The surface that this nanobody covered on BHAP_0762, a UPF0102 protein from Bifidobacterium, comprised one face of a helix, the loop after it and a neighbouring strand, with hydrophobic side chains lying among basic ones. None of the designs was made or assayed, so every structure and binding effect here is a prediction.

Target: MNDVPPDQLTLQELYDAIADYTLPPAMLGVLGEHIAARWLEEHGYTVISRNWHSRFGELDLVVMNADRRLIFVEVKTRRSTRFGIPQESVTARKQANLKRTVAYWFMEPEHRIPHIGTRFDVIAILAPIGMEPTVNHIEGAF

Starting nanobody: QVQLVETGGGLVQPGGSLRLSCTASGFTGEIYLMTWYRQAPGKQRELVAVINSGGGQTNYTDSVRGRFTISRDNTKNMVYLQMNSLKPEDTAVYYCNVNLSSSWGQGTQVTVSS

Co-folded model of the target and the binder:
């Protein structure tokens, strides 16, 4: 079932797909973002938008938690720790770009969503070939 | 550390007007986004208005559109909320925020009652 679109896969199917050694390198980040979205859904979050684009950049995921806080999630995915543990931090330059992108996200009419406030999170995924991935959710990363 | 000070609240009758001000200090870098939120008694805090760094693009929650105007003074790091045609349902503590900071001020109370 490697031809099934990732948005139709269960979390376990995504884990199996990302662990497959035949996965094209270009698909690693794509599957990582789908894993993050499905993982968040299973942990009580509602996905509001995916891969939203503006001229300043894109937002990987926008989700809402049970308290109705709007959360902007950056997803980072790596195959191994041979070259270091996946970075959980976001550079100051990237933080500024993300916040600028969020300003444009709020200007879309469909994003008039009641919420109590905002937060920026990171989901860091370590996805070794042949093994189940590790998902690390860092709330309020910046 | 970011500090936010809201002023301009008060008691007004329905149909009245108020102008809220927000002063932001203790931050570094560019301001990309300024917002107003409000929290009515017993309710969750909600977004009211947003203005981007250029000052030309704004958005509002539906219940205040056409009555409230957000604006900013780029030279002073200040944001304003002009509130016209006030209704009892606008009664709340109003909070500003800059760059979606996790810091909140004490807010300013707006009370609309006949």
């Amino acid at each position: 079932m490697n031809d099934v679109p990732p948005d139709q896969l269960t979390l376990q199917e995504l884990y199996d797909a990302i662990a497959d050694y035949t996965l094209p390198p270009a698909m690693l980040g794509v599957l990582g973002e789908h894993i993050a979205a499905r993982w968040l859904e299973e942990h009580g979050y509602t996905v509001i938008s995916r891969n939203w684009h503006s001229r300043f950049g894109e937002l990987d995921l926008v989700v809402m938690n049970a308290d109705r806080r709007l959360i902007f999630v950056e997803v980072k995915t790596r195959r191994s720790t041979r070259f270091g543990i996946p970075q959980e931090s976001v550079t100051a330059r990237k933080q500024a770009n993300l916040k600028r992108t969020v300003a444009y996200w709020f200007m879309e009419p469909e994003h008039r969503i009641p919420h109590i406030g905002t937060r920026f999170d990171v989901i860091a995924i370590l996805a070794p070939i042949g093994m189940e991935p590790t998902v690390n959710h860092i709330e309020g990363a910046f | 550390q970011v500090q936010l000070v809201e002023t301009g609240g008060g008691l007004v009758q329905p149909g009245g007007s108020l102008r809220l001000s927000c002063t932001a200090s203790g931050f570094t870098g560019e301001i990309y986004l300024m917002t107003w939120y409000r929290q009515a008694p017993g309710k969750q805090r909600e977004l009211v208005a947003v203005i981007n760094s250029g000052g030309g693009q704004t958005n509002y929650t539906d219940s205040v559109r056409g009555r409230f105007t957000i604006s900013r003074d780029n030279t002073k790091n200040m944001v304003y909320l002009q509130m016209n045609s006030l209704k009892p349902e606008d009664t709340a503590v109003y909070y500003c925020n800059v760059n979606l900071s996790s810091s909140w001020g004490q807010g300013t109370q707006v009370t609309v009652s006949s």

Numbering is sequential along each chain, with no antibody scheme, and mutations are always in the nanobody. Initially, its CDR1 met the target's helix at Arg100, Ala103 and Phe106, CDR2 lay against Phe106 and Met107, and CDR3 reached between helix and strand. The framework covered the loop from Arg112 to Gly117. Each variant was compared with the best design so far, the baseline.

The variant combining Tyr32 to Arg with Asn59 to Val was predicted to perform worse than the baseline. In CDR1, Tyr32 had lain against the target's Arg100 and hydrogen-bonded to it, while in CDR2, Asn59 had bonded to the backbone of the target's Phe106. The variant could not be placed reliably. Charge repulsion at 32 and valine's inability to form a side-chain hydrogen bond were both plausible causes.

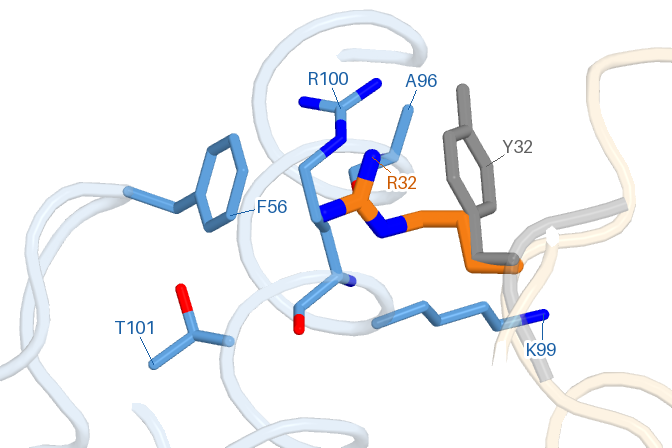
Tyr32 to Arg, overlaid on the earlier pose near Ala96, Lys99 and Arg100, with the old side chain gray, the new one orange and target residues blue. Only one of the repeated predictions is pictured each time, with dashes for its possible hydrogen bonds; the text follows the consensus of the predictions, so the two can differ.

Tyr32 to Arg with Leu33 to Lys appeared to impair modelled binding. Leu33, also in CDR1, had rested on the target's Ala103 and Phe106. No dependable pose emerged, perhaps because the pair brought positive charge to an already basic helix and took a leucine off a hydrophobic patch.

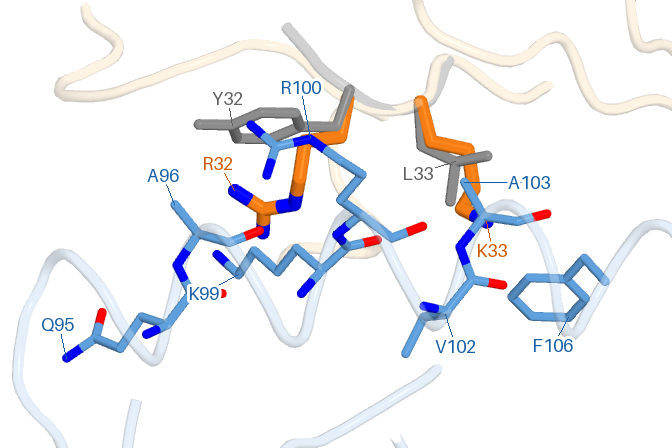
Tyr32 to Arg and Leu33 to Lys, overlaid on the earlier pose near the target's Arg100, Ala103 and Phe106.

For Tyr32 to His with Leu100 to Asp, the prediction was impaired binding. Leu100 in CDR3 had nestled among the target's Val102, Phe106, Thr118 and Phe120, where a carboxylate would probably be costly to bury. The pose was uncertain, however, and the histidine's share could not be separated.

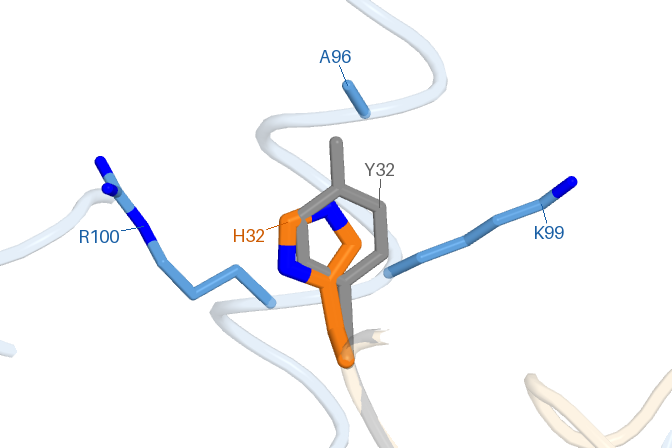
Tyr32 to His beside the target's Ala96, Lys99 and Arg100.

Modelled with the target, the variant carrying Asn99 to Asp and Leu100 to Val was seemingly a much stronger binder. Asn99 in CDR3 had only grazed the target's Lys99, whereas aspartate settled against it, a reasonable charge match although no salt bridge was seen. Valine gave up the target's Phe106, kept Val102, Thr118 and Phe120, and added Phe72 and Arg119. The nanobody's Asn59 also reached the target's Arg112. Charge pairing and a closer fit to the strand may both have helped, and the two mutations entered the baseline together.

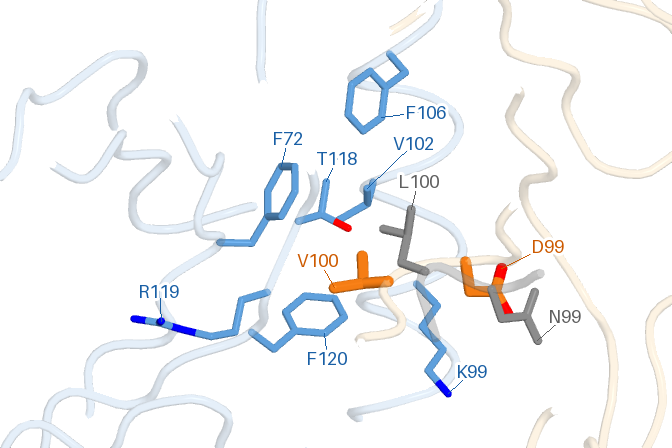
Leu100 to Val and Asn99 to Asp among the target's Phe72, Lys99, Val102, Arg119 and Phe120.

The variant with Asn52 to Val and Asn59 to Asp performed far worse than the baseline in the calculation. At 52 in CDR2, valine added the target's Ala103 to the existing Met107 contact. Asp59 touched Met107 and formed a salt bridge with Arg112, but lost the hydrogen bond to the Phe106 backbone. That bond may have been worth more than an exposed ion pair, though the valine could not be cleared.

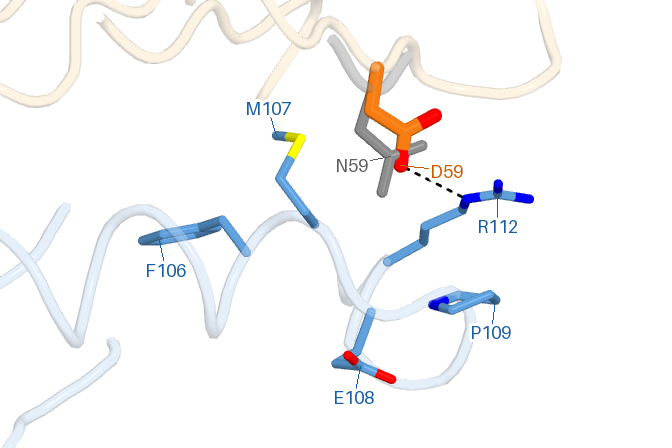
Asn59 to Asp near the target's Phe106, Met107 and Arg112.

Tyr32 to Ile with Thr58 to Ser appeared to impair predicted binding severely. Isoleucine touched the target's Ala96, Lys99 and Arg100, as tyrosine did in this baseline, and residue 58 in CDR2 only brushed Met107 either way. The differences lay elsewhere: the nanobody's Gln57 gained the target's Tyr104, but Leu33 lost Phe106, Asn59 lost Arg112 and Val100 lost Phe72. This suggested a shift in seating, attributable to neither mutation alone.

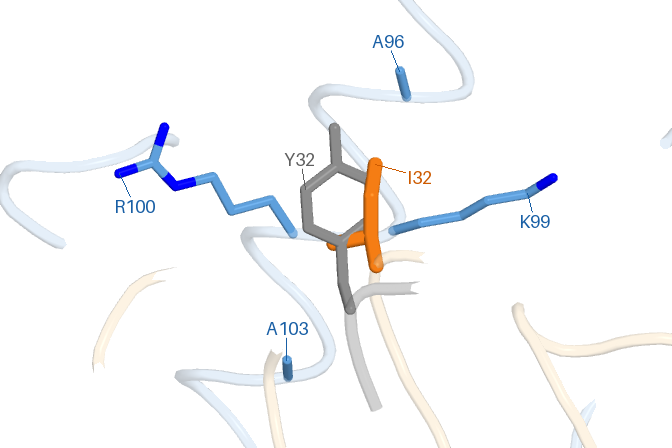
Tyr32 to Ile beside the target's Ala96, Lys99 and Arg100.

For Val100 to Ile, the computed result was weaker binding. Isoleucine retained the target's Val102, Thr118, Arg119 and Phe120 but lost Phe72. Since it is just one carbon larger than valine, the site seemed to have little use for extra bulk.

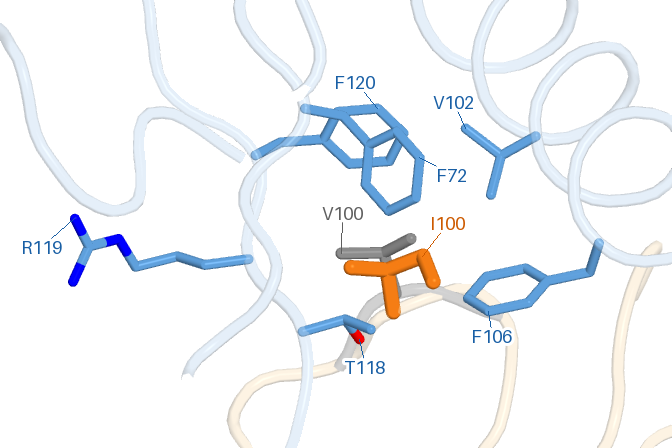
Val100 to Ile among the target's Phe72, Val102, Thr118, Arg119 and Phe120.

The Asn52 to Leu variant was seemingly a stronger binder in the modelled complex. Asparagine had reached only the target's Met107, while leucine spanned Ala103, Tyr104 and Met107. Covering this hydrophobic stretch of helix with a nonpolar side chain probably accounted for the gain, even though the nanobody's Val100 lost touch with the target's Val102. Leu52 joined the baseline.

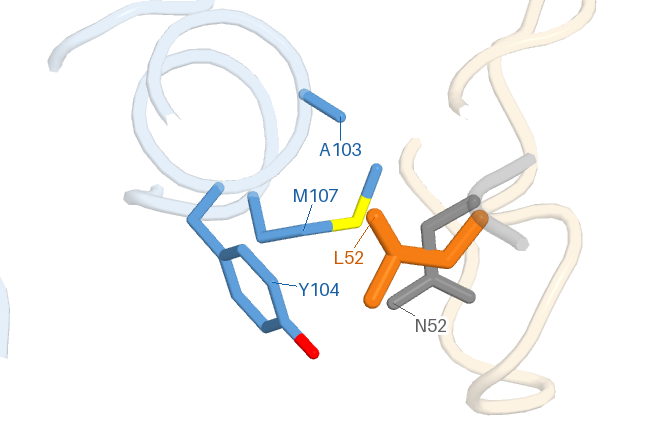
Asn52 to Leu against the target's Ala103, Tyr104 and Met107.

The variant pairing Tyr32 to Ser with Asn59 to Ser was predicted to perform far worse than the baseline. Its placement was unreliable. Serine may have been too short to replace either tyrosine's cover of the target's Ala96, Lys99 and Arg100 or asparagine's reach to the Phe106 backbone and Arg112.

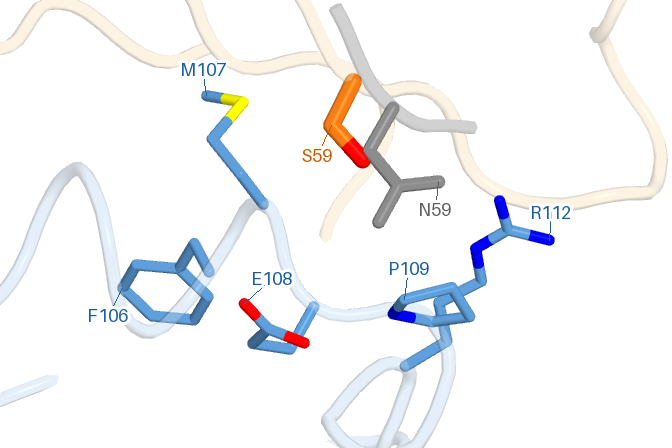
Asn59 to Ser near the target's Phe106, Met107 and Arg112.

Gln57 to Arg with Val100 to Leu appeared to weaken modelled binding greatly. Arg57 in CDR2 stayed on the target's Met107 and added a hydrogen bond to its backbone. The restored leucine regained the target's Val102 and Phe106 but left Arg119, and the nanobody's Asp99 came away from the target's Lys99. The larger residue may have displaced its CDR3 neighbour, although the added positive charge could also have hurt.

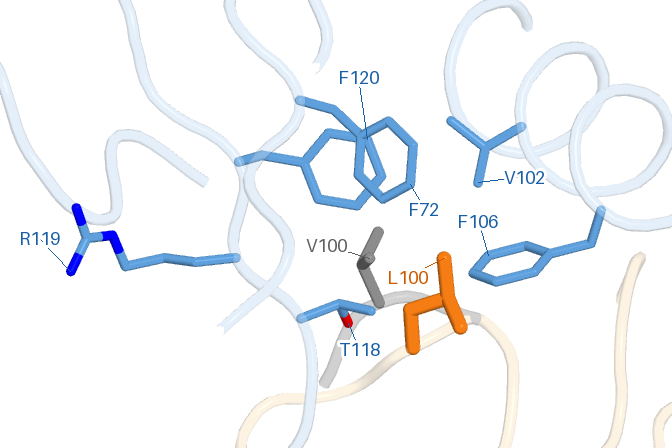
Val100 to Leu among the target's Val102, Phe106, Thr118, Arg119 and Phe120.

For Tyr32 to Asn with Gln57 to Asn, the prediction was reduced binding. Asn32 kept the target's Lys99 and Arg100 but fell short of Ala96, and Asn57 still touched Met107. Both side chains were shorter, but these modest contact changes did not reveal which mattered.

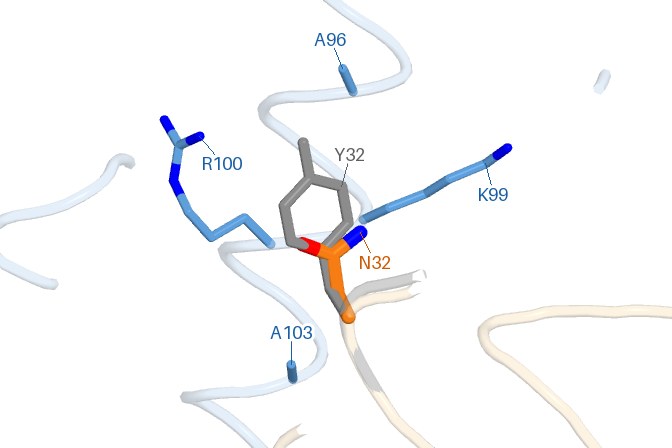
Tyr32 to Asn beside the target's Ala96, Lys99 and Arg100.

Modelled against the target, the variant with Tyr32 to Arg and Leu33 to Tyr was seemingly a much weaker binder. As with the earlier Arg32 variants, no trustworthy pose was found. Repulsion from the target's Lys99 and Arg100 would fit all of them, but the ring at 33 might also have crowded Ala103 and Phe106.

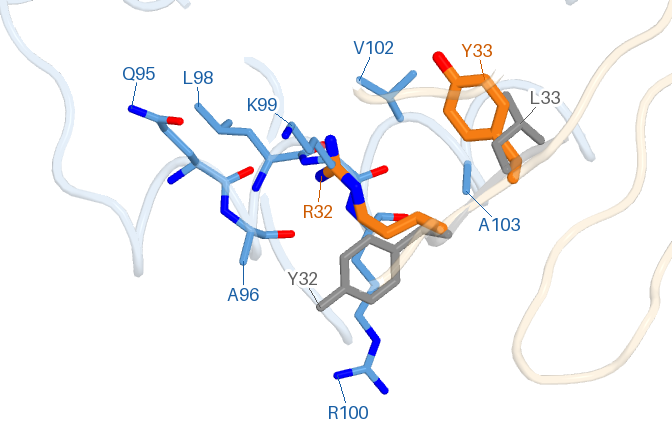
Leu33 to Tyr and Tyr32 to Arg, overlaid on the earlier pose near the target's Lys99, Arg100 and Ala103.

The variant with Asn59 to Phe and Asp99 to Leu performed far worse than the baseline in the calculation. Its binding geometry was unresolved. Phenylalanine could not supply the hydrogen bond to the target's Phe106 backbone, and leucine offered no charge to complement the target's Lys99, so either loss might have been responsible.

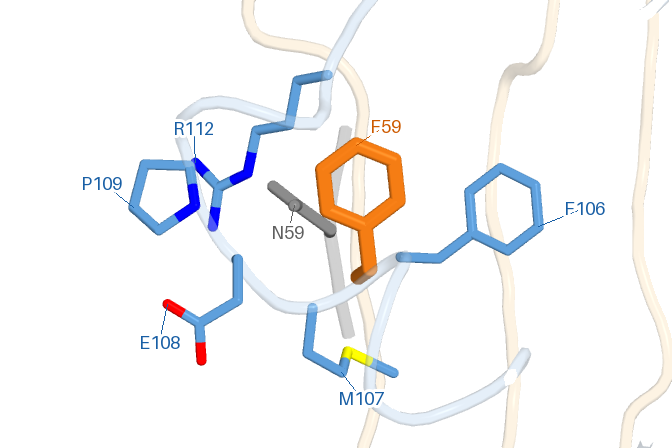
Asn59 to Phe near the target's Phe106, Met107 and Arg112.

Tyr32 to Met with Asp99 to Lys appeared to impair predicted binding heavily. Without a reliable pose, methionine's fit on the helix could not be judged. The likelier problem was the charge reversal, which put a lysine where aspartate had met the target's own Lys99.

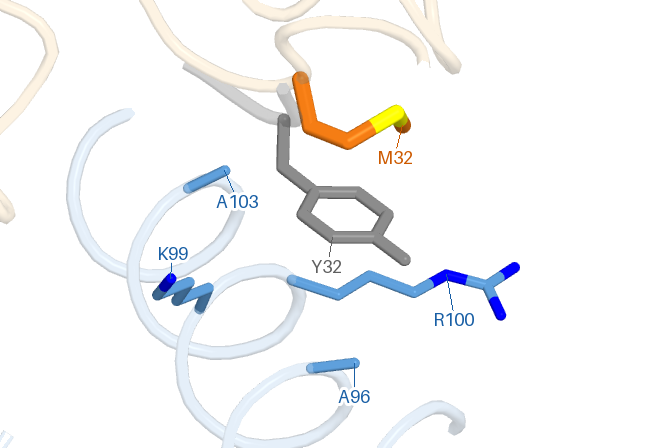
Tyr32 to Met, overlaid on the earlier pose near the target's Ala96, Lys99 and Arg100.

For Tyr32 to Asn alone, computed binding was essentially unaltered, and the baseline kept its tyrosine. Asparagine again held the target's Lys99 and Arg100 while giving up Ala96, so neither that contact nor the aromatic ring seemed essential. By inference, the earlier loss with Gln57 to Asn came from shortening residue 57, alone or in combination.

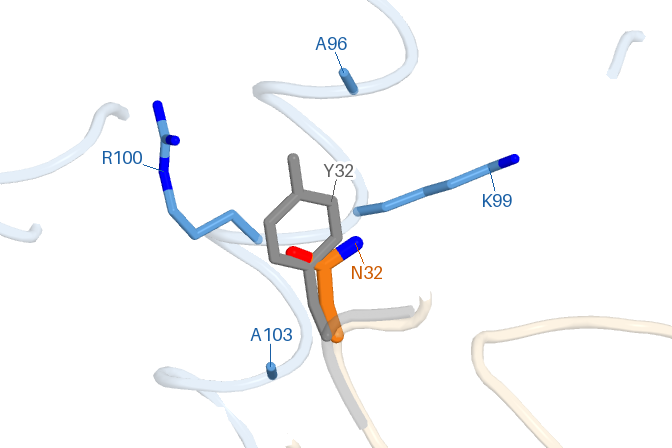
Tyr32 to Asn as a single mutation, beside the target's Ala96, Lys99 and Arg100.

The variant with Leu52 to Thr and Asp99 to Tyr was, as modelled, seemingly a far weaker binder. It had no well-defined position on the target. Threonine would offer less nonpolar surface to the target's Ala103, Tyr104 and Met107, and tyrosine would replace the charge beside Lys99 with bulk, so both were suspect.

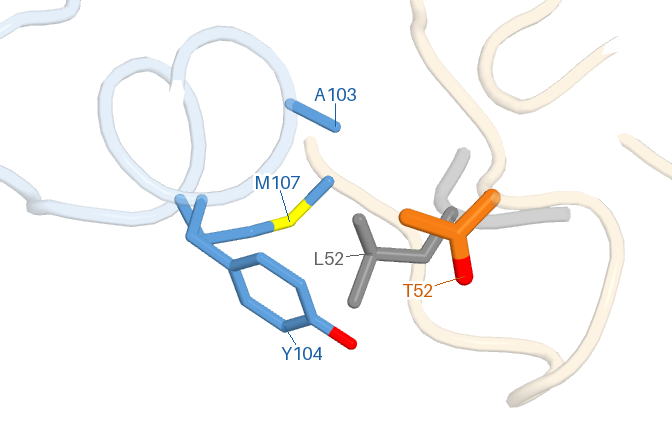
Leu52 to Thr near the target's Ala103, Tyr104 and Met107.

The variant combining Leu33 to Tyr with Leu52 to Arg was predicted to perform far worse than the baseline. Tyr33 kept the target's Ala103 and Phe106 and added Val102. Arg52 retained leucine's partners and hydrogen-bonded to Tyr104, and the nanobody's Val50 gained Phe106. These richer contacts did not explain the loss, though crowding or a charge on the hydrophobic patch might have.

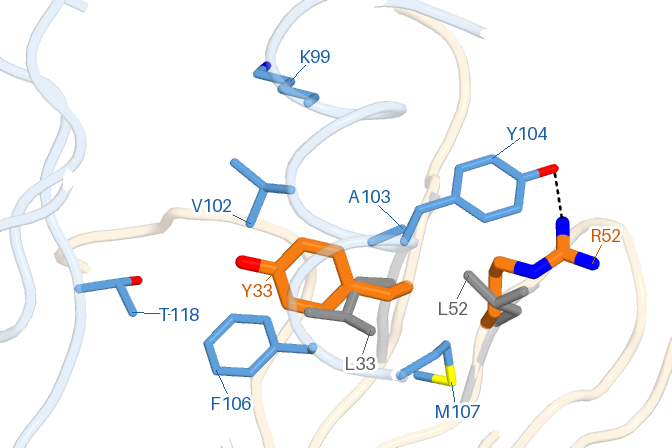
Leu33 to Tyr and Leu52 to Arg against the target's Val102, Ala103, Tyr104, Phe106 and Met107.

The best design overall carried Asn52 to Leu, Asn99 to Asp and Leu100 to Val. It was predicted to bind far better than the starting nanobody, and its interface was modelled with confidence.

Final nanobody: QVQLVETGGGLVQPGGSLRLSCTASGFTGEIYLMTWYRQAPGKQRELVAVILSGGGQTNYTDSVRGRFTISRDNTKNMVYLQMNSLKPEDTAVYYCNVDVSSSWGQGTQVTVSS

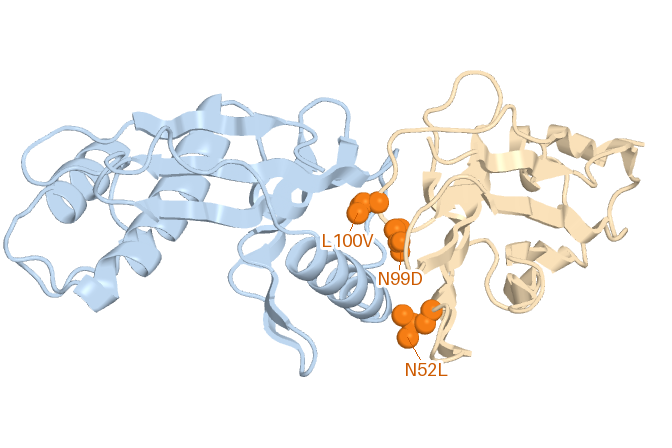
The final complex, with the target pale blue, the nanobody pale orange and the side chains changed by Asn52 to Leu, Asn99 to Asp and Leu100 to Val as orange spheres.

Taken together, the predictions favored medium-sized aliphatic side chains on the target's hydrophobic helix face: leucine at 52 over Ala103, Tyr104 and Met107, and the original leucine at 33 over Ala103 and Phe106. In CDR3 they favored aspartate at 99 beside the target's Lys99, together with a compact valine at 100 against Thr118, Arg119 and Phe120. In CDR2 they supported keeping Gln57 on the target's Met107 and Asn59 bonded to its Phe106 backbone. Position 32 accepted tyrosine or asparagine. The framework contacts were never varied, but included hydrogen bonds from Tyr37 and Arg45 to the target's His115 and Ile116, and a salt bridge from Asp62 to its Arg112.

The predictions argued against extra bulk at 100, replacing Asn59 or Asp99, and adding positive charge facing this basic surface. Every variant that introduced arginine or lysine fared worse, although each carried a second mutation, and apart from isoleucine at 100 these warnings all rested on paired changes. Additional contacts alone were a poor guide to predicted binding.